# Substitutions in an antibody Fv against a Nitrosopumilus F5/8 type C domain-containing protein

Target sequence: MENNDHGSEINWVEVIKKEARGYNDIDLGEVQHIDKESITTQKGNINKDRFYIPKKFVQRFDGNTLWFTLTSEDLNLYKIDKDR

Starting Fv: VH: EVQLQESGPSLVKPSQTLSLTCSVTGDSVTGGQRSWIRKFPGNKLEYMGYINPFGGTEYHPSLKSRISITRDTSKNQYYLQLNSVTTEDTATYYCASGDLSVWGAGTTVTVSS VL: DIVLTQSPATLSVTPGDSVSLSCRASQSVEQFLHWYQQKSHESPRLLIKYAQLRESGIPSRFSGSGSGTDFTLSINSVETEDFGMYFCQQDNGLISTFGGGTKLEIK

Backbone model:
Amino acid sequence: MENNDHGSEINWVEVIKKEARGYNDIDLGEVQHIDKESITTQKGNINKDRFYIPKKFVQRFDGNTLWFTLTSEDLNLYKIDKDR
Amino acid sequence: EVQLQESGPSLVKPSQTLSLTCSVTGDSVTGGQRSWIRKFPGNKLEYMGYINPFGGTEYHPSLKSRISITRDTSKNQYYLQLNSVTTEDTATYYCASGDLSVWGAGTTVTVSS
Amino acid sequence: DIVLTQSPATLSVTPGDSVSLSCRASQSVEQFLHWYQQKSHESPRLLIKYAQLRESGIPSRFSGSGSGTDFTLSINSVETEDFGMYFCQQDNGLISTFGGGTKLEIK
């Protein structure tokens, strides 16, 4: 059996600017930045919605899309508030 | 794109508090992590800490007892306070975006009697 | 704390030379290693992010390689505007750290 080292399967260089989706195909926009603990995504051109999502919610990267387990119920917990 | 500009005193006496302001334009101060970095004489860089979009902070362990990073969203600014400075705190101080792709111009602070 | 050791401390070259700058981490930083240039009287400028991804607007003569603990910045055919300080930075530990820098100077 192969090792189940799934964390080492993601090539983080390839993920920048790729599409980000949550559970049940929720649109999170595109990956903008990845730090030690979190991934920043941005959705929209005019009314930009940014999300600061802990890496623990990453499910997989399929080469085109970084999939998160983040649900619609939890989405606002990780949305960046532009003004407060 | 986001622009950053430091402001504050250029000379601070030992034992006083160093207070600097970073003015943010082109984006909200809450739009990403906001960092402070300093460069010592001799070209050594130190990442001092950050404030995240939700107000959480992380600080360099050596500074933890005397550093504070705060923000004011109504002014679109974030701040550095460094208490009980010594001459070893003489440096150029930079504010920067969380991915360090955008830096302010830097402000040189000398700690001297 | 993750210590980044850059070598050499100073590199004296003639324009047109190709050079490699080393950054070694005291423990794995995976791909979370970034390279900056700082010229005299300027702020640091991001060159390479995530070990090998060139930042927008950075000339193709700059490239990065490595993962884990051993990283290299390469400059193919150094130009006169490339002289200055080069720093590596990791963002995989509790707090970010920088290397001590390499000064690239004209021979």
């Amino acid at each position: 059996m192969e090792n189940n080292d799934h964390g080492s399967e993601i090539n983080w260089v390839e993920v920048i600017k790729k599409e980000a989706r949550g559970y049940n195909d929720i649109d999170l926009g595109e990956v903008q930045h990845i730090d030690k603990e979190s991934i920043t995504t941005q959705k929209g051109n005019i009314n930009k919605d940014r999300f600061y999502i802990p890496k623990k919610f990453v499910q997989r990267f399929d080469g085109n899309t970084l999939w998160f387990t983040l649900t619609s119920e939890d989405l606002n917990l990780y949305k960046i508030d532009k003004d407060r | 794109e986001v622009q950053l500009q430091e402001s504050g005193p250029s000379l601070v006496k030992p034992s006083q508090t160093l207070s600097l302001t970073c003015s943010v334009t082109g984006d909200s101060v809450t739009g990403g992590q906001r960092s402070w970095i300093r460069k010592f004489p001799g070209n050594k860089l130190e990442y001092m800490g950050y404030i995240n979009p939700f107000g959480g902070t992380e600080y360099h362990p050596s500074l933890k007892s005397r550093i504070s990073i705060t923000r004011d969203t109504s002014k679109n600014q974030y701040y550095l306070q460094l208490n009980s400075v010594t001459t070893e705190d003489t440096a150029t101080y930079y504010c920067a975006s969380g991915d360090l792709s955008v830096w302010g111009a830097g402000t040189t602070v000398t700690v001297s009697s | 704390d993750i210590v980044l050791t850059q070598s050499p401390a100073t590199l004296s070259v003639t324009p047109g030379d190709s050079v490699s700058l080393s950054c070694r981490a005291s423990q794995s930083v995976e791909q979370f290693l970034h390279w900056y240039q700082q010229k005299s009287h300027e702020s640091p400028r991001l060159l390479i992010k995530y070990a090998q991804l060139r930042e927008s607007g950075i000339p193709s003569r700059f490239s990065g390689s490595g993962s884990g603990t051993d990283f290299t910045l390469s400059i193919n055919s150094v130009e006169t505007e490339d002289f200055g300080m080069y720093f590596c930075q990791q963002d995989n530990g509790l707090i970010s750290t920088f290397g001590g820098g390499t000064k690239l100077e004209i021979k």

The site combines hydrophobic target residues (W12, V13, I16, I34, Y52, I80) with charged ones (D35, K36, E37, R50). Binder residues carry the prefix H: or L: for the heavy or light chain, each numbered sequentially, and target residues have no prefix. Initially, the heavy chain sits mainly against R50, Y52 and Y78–D81, and the light chain against N11–V13, I16 and I34. Every structure and binding outcome here comes from computation rather than experiment.

## Design 1: H:S28A, H:Q33Y, L:L53R

Think of H:S28A, H:Q33Y and L:L53R together as a large predicted downgrade from the start. Originally, H:S28 grazes K82, H:Q33 hydrogen-bonds to D35 and Y52, and L:L53 packs against I16. The variant has no reliable pose, and no single substitution can be blamed.

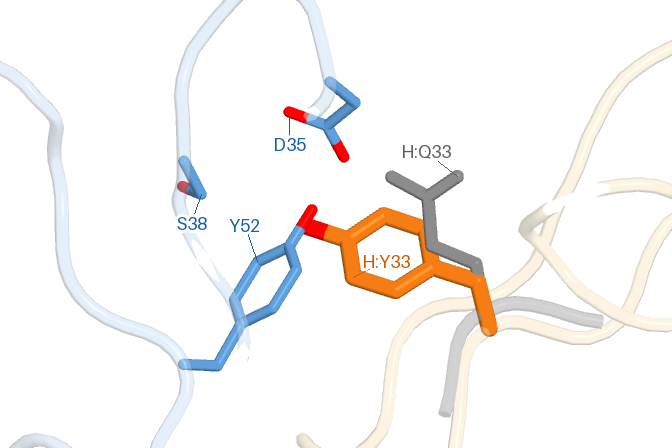
H:Q33Y on the starting pose near D35, S38 and Y52, with the old side chain gray, the new one orange and target residues blue. The close-ups each come from a single predicted structure, whose polar contacts are dashed; the text counts only contacts that most of the models share.

## Design 2: H:G31F

Predicted affinity class for H:G31F: essentially unaltered. In CDR-H1, glycine's backbone hydrogen bond to R50 gives way to phenylalanine packing against R50 and I80, plausibly an even trade. The starting design stays.

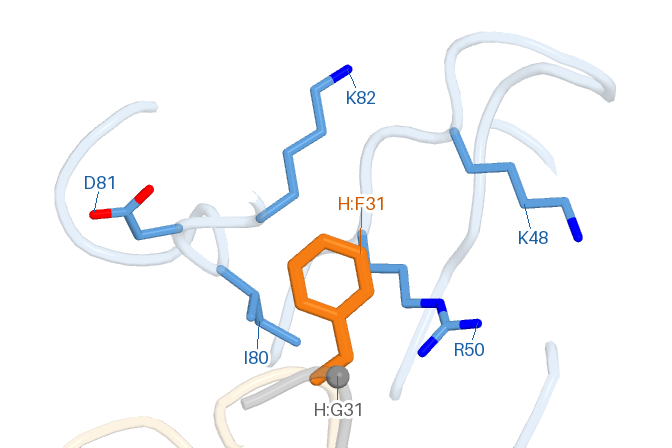
H:G31F near R50 and I80.

## Design 3: L:F32L

The modelled outcome of L:F32L for target engagement is an improvement. This CDR-L1 position shifts from contacting W12 and I34 to I34 and D35. L:E30 gains a hydrogen bond to W12, while L:Q31 loses one to N11 and L:D91 comes close to the like-charged D35. The smaller leucine may let the loop settle better around W12. This becomes the best design so far.

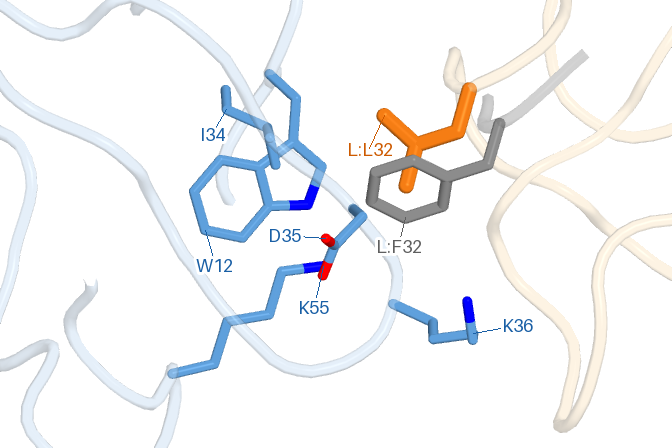
L:F32L near W12, I34 and D35.

## Design 4: H:G31S, L:Y50I, L:G93F

Bottom line on H:G31S, L:Y50I and L:G93F: poorer predicted binding. H:S31 lacks glycine's bond to R50, and L:F93, like glycine, only brushes K36. In CDR-L2, L:I50 packs against W12, V13 and I16 but loses tyrosine's hydrogen bonds to H33 and the I34 backbone. New heavy-chain bonds to H33, K36 and E37 apparently fail to compensate. Design 3 stays.

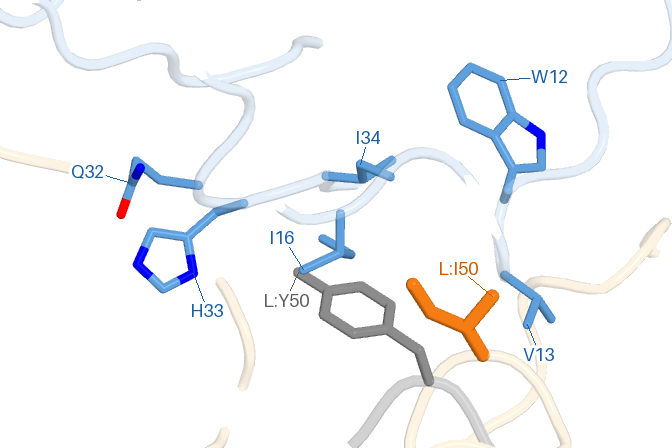
L:Y50I near V13, I16, H33 and I34.

## Design 5: H:Y50V, L:L53I, L:I95R

With H:Y50V, L:L53I and L:I95R, the binder is expected to grip far more loosely than design 3, which is retained. Beforehand, H:Y50 hydrogen-bonds to E37, L:L53 rests on V13 and I16, and L:I95 skims K36. No dependable pose emerges. Valine cannot make tyrosine's bond, and arginine could repel K36, but neither effect is isolated.

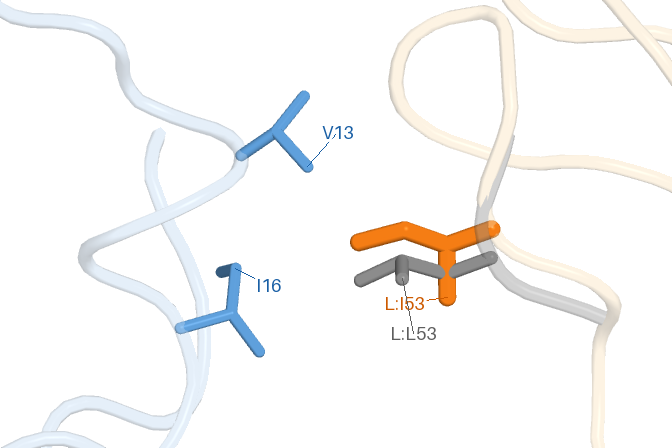
L:L53I near V13 and I16.

## Design 6: H:G98Q, L:L32Q, L:D91W

H:G98Q, L:L32Q and L:D91W make the binder far inferior to design 3 in predicted binding. H:Q98 adds packing with H33 and a hydrogen bond to T40. However, L:Q32 leaves I34 and D35, L:W91 loses the backbone bond to K36, and L:E30 releases W12. These light-chain losses probably outweigh the gain, and the set is dropped.

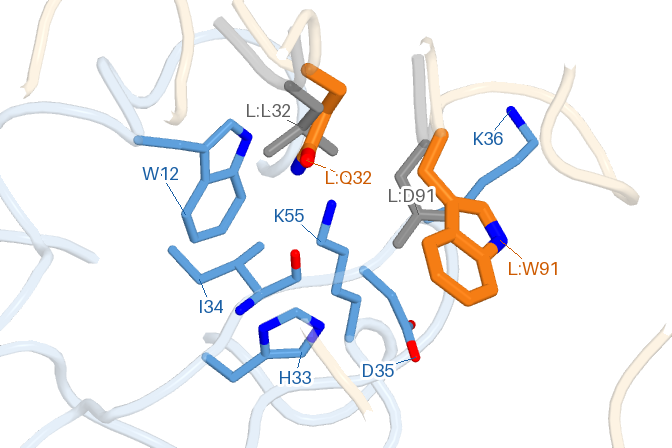
L:D91W and L:L32Q near W12, I34, D35 and K36.

## Design 7: H:T30R, H:Q33E, L:D91S

Think of H:T30R, H:Q33E and L:D91S as jointly neutral for predicted binding. H:R30 reaches toward D83 and R84 but makes only glancing contact. H:E33 keeps the hydrogen bond to Y52 but now faces D35 with a like charge, while L:S91 removes such a pairing and keeps the K36 backbone bond. The two charge effects may cancel. Design 3 stays.

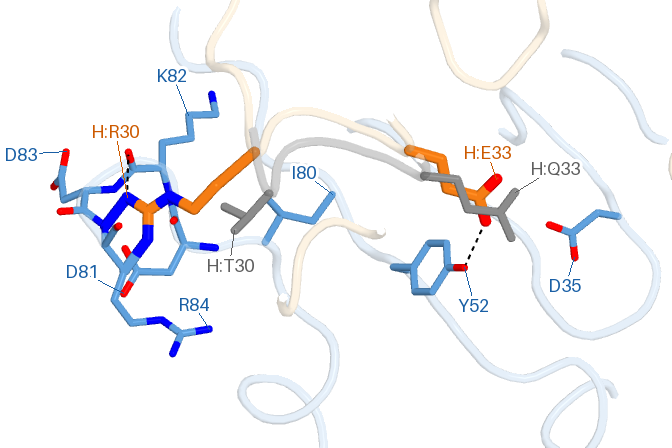
H:Q33E and H:T30R near D35, Y52, D81 and R84.

## Design 8: L:L32F, L:D91G, L:G93D

Computed affinity class for L:L32F, L:D91G and L:G93D: compromised. Phenylalanine returns to W12, and the L:E30 bond to W12 disappears, reversing changes seen in design 3. L:G91 loses its D35 packing and K36 backbone bond. A salt bridge from L:D93 to K36 and other new light-chain contacts seem insufficient to offset this. None of the three is kept.

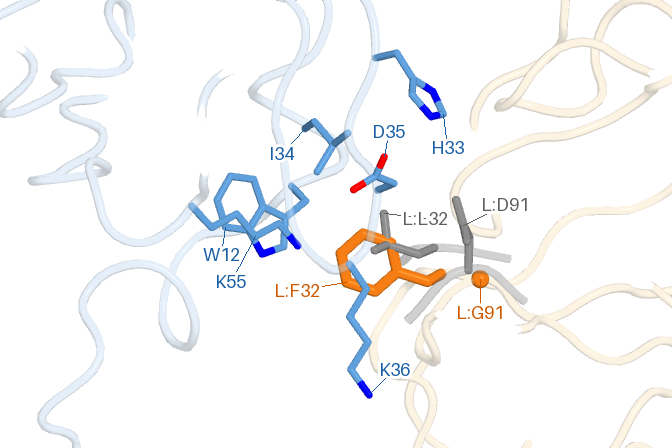
L:L32F and L:D91G near W12, I34, D35 and K36.

## Design 9: H:Y50L, H:F54D, H:D99I

The predicted outcome of H:Y50L, H:F54D and H:D99I is a large loss, so design 3 stays. There, H:Y50 bonds to E37, H:D99 lies against H33, and H:F54 of CDR-H2 nestles among Y52, Y78 and I80. The variant cannot be placed with confidence. Aspartate would suit that hydrophobic patch poorly, though the other substitutions may also matter.

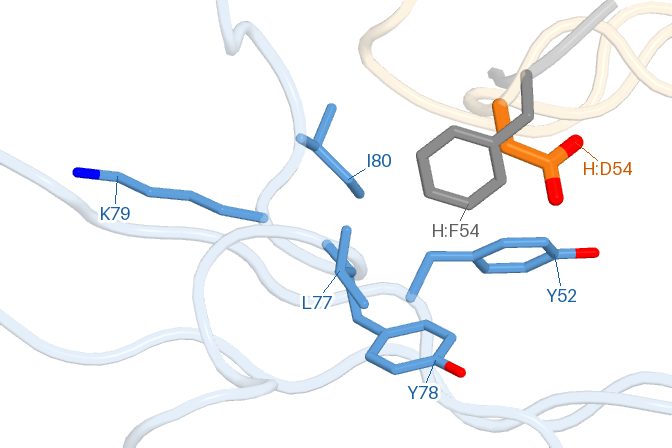
H:F54D near Y52, Y78 and I80.

## Design 10: L:S96Y

Bottom line on L:S96Y: much poorer modelled binding, and it is discarded. This CDR-L3 serine has no steady target contact, yet tyrosine leaves no trustworthy pose. Contacts do not explain the result, though the ring might crowd neighbouring loops.

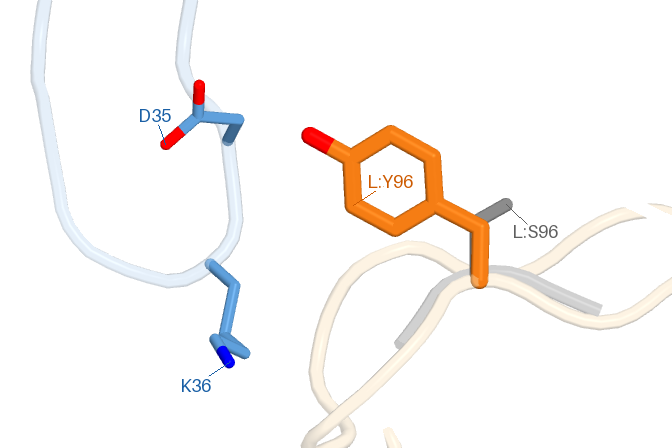
L:S96Y with target residues D35 and K36.

## Design 11: L:L53W

Once L:L53W is made, the binder is predicted to hold the target far more loosely than design 3, which stays. Leucine in CDR-L2 fits against V13 and I16, whereas tryptophan yields no reliable pose. Size or shape may matter here beyond hydrophobicity alone.

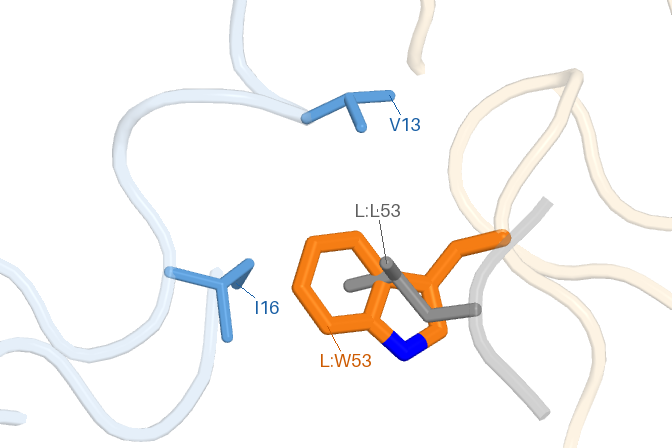
L:L53W near V13 and I16.

## Design 12: L:Y50A

In predicted binding, L:Y50A leaves the binder far below design 3 and is dropped. Tyrosine covers V13, I16 and I34 and hydrogen-bonds to H33 and the I34 backbone. Alanine offers little surface and no polar group, and no credible pose results. Together with design 4, this suggests that both ring and hydroxyl are useful.

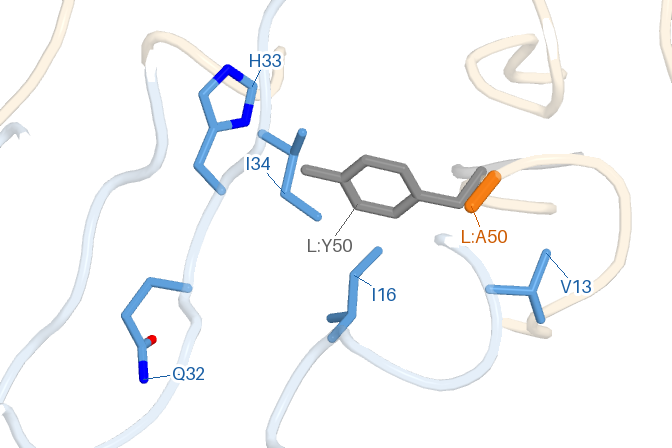
L:Y50A near V13, I16, H33 and I34.

## Design 13: L:G93D

Think of L:G93D as neutral for predicted binding. Like glycine, aspartate only brushes K36, without the salt bridge of design 8. Elsewhere, H:F54 gains contact with K79 and H:Q33 loses its bond to D35. A nearby opposite charge evidently does not guarantee pairing. Design 3 stays.

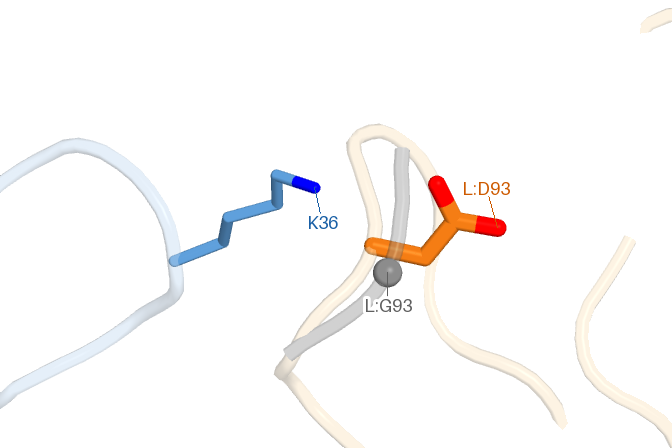
L:G93D near K36.

## Design 14: H:Q33K

Predicted affinity class for H:Q33K: greatly improved. In CDR-H1, lysine replaces glutamine's hydrogen bonds to D35 and Y52 with a salt bridge to D35 while still packing against Y52. H:F54 also picks up K79. Positive charge likely suits D35, particularly with the acidic L:D91 close to it. This is now the best design so far.

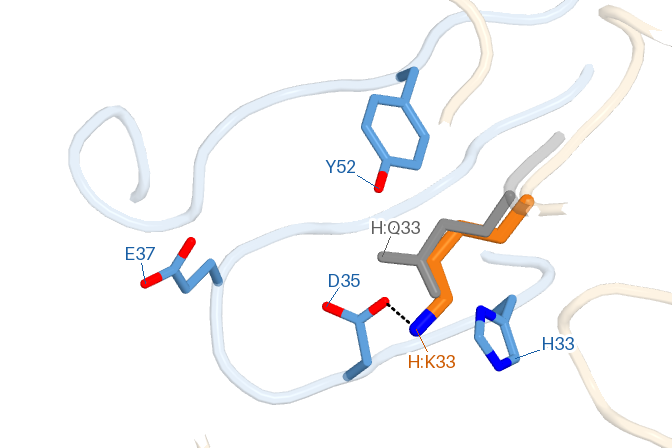
H:Q33K near D35 and Y52.

## Design 15: H:G31Q

The computed outcome of H:G31Q is essentially no change from design 14, which stays. Glutamine keeps the backbone bond to R50 and adds packing there, while H:F54 gains contact with I80. As in design 2, a larger side chain seems tolerated without benefit.

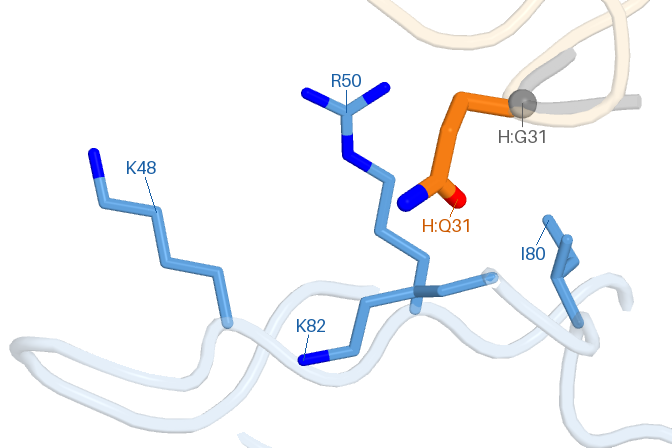
H:G31Q near R50 and I80.

## Design 16: H:T30R, H:D99N, L:G93S

Bottom line on H:T30R, H:D99N and L:G93S: improved predicted binding over design 14, and all three are kept. H:R30 retains threonine's hydrogen bond to the D81 backbone and adds packing with D81 and R84. H:N99 still lies against H33, L:S93 still skims K36, and L:L94 gains contact with E37. Arginine's reach and the removal of a negative charge may help, but credit cannot be divided, and H:T30R also appears in the neutral design 7.

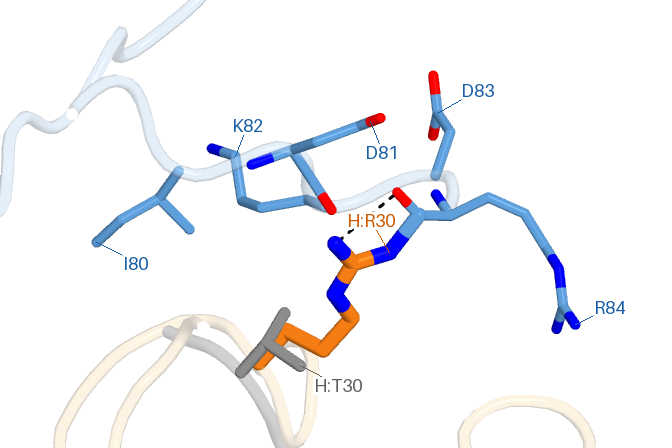
H:T30R near D81 and R84.

## The resulting binder

Design 16 is the best overall, carrying H:T30R, H:Q33K, H:D99N, L:F32L and L:G93S. It has a confidently modelled interface and is predicted to bind far better than the start.

Final Fv: VH: EVQLQESGPSLVKPSQTLSLTCSVTGDSVRGGKRSWIRKFPGNKLEYMGYINPFGGTEYHPSLKSRISITRDTSKNQYYLQLNSVTTEDTATYYCASGNLSVWGAGTTVTVSS VL: DIVLTQSPATLSVTPGDSVSLSCRASQSVEQLLHWYQQKSHESPRLLIKYAQLRESGIPSRFSGSGSGTDFTLSINSVETEDFGMYFCQQDNSLISTFGGGTKLEIK

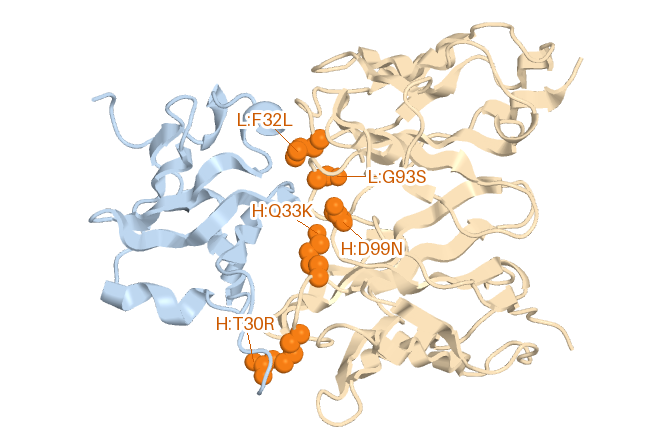
The final complex, with the target pale blue, the binder pale orange and side chains that differ from the start as orange spheres.

## What this target wants

The predictions most clearly favor lysine at H:33 to pair with D35, and leucine over phenylalanine at L:32 against I34 and D35. The hydrophobic patch around V13 and I16 is best served by tyrosine at L:50, which also bonds to the I34 backbone, and leucine at L:53.

The modelled interface also rests on H:P53 and H:F54 around Y52, the H:D27 salt bridge to R50, and the L:91 backbone bond to K36, although none is tested alone. H:R30, H:N99 and L:S93 are favored only as a group. Larger residues at H:31, or aspartate alone at L:93, bring no predicted gain.

The predictions argue against alanine at L:50, tryptophan at L:53 and tyrosine at L:96, even though L:96 makes no steady target contact. More tentatively, they discourage replacing H:Y50 or H:F54, since those changes occur only in combinations that fare badly.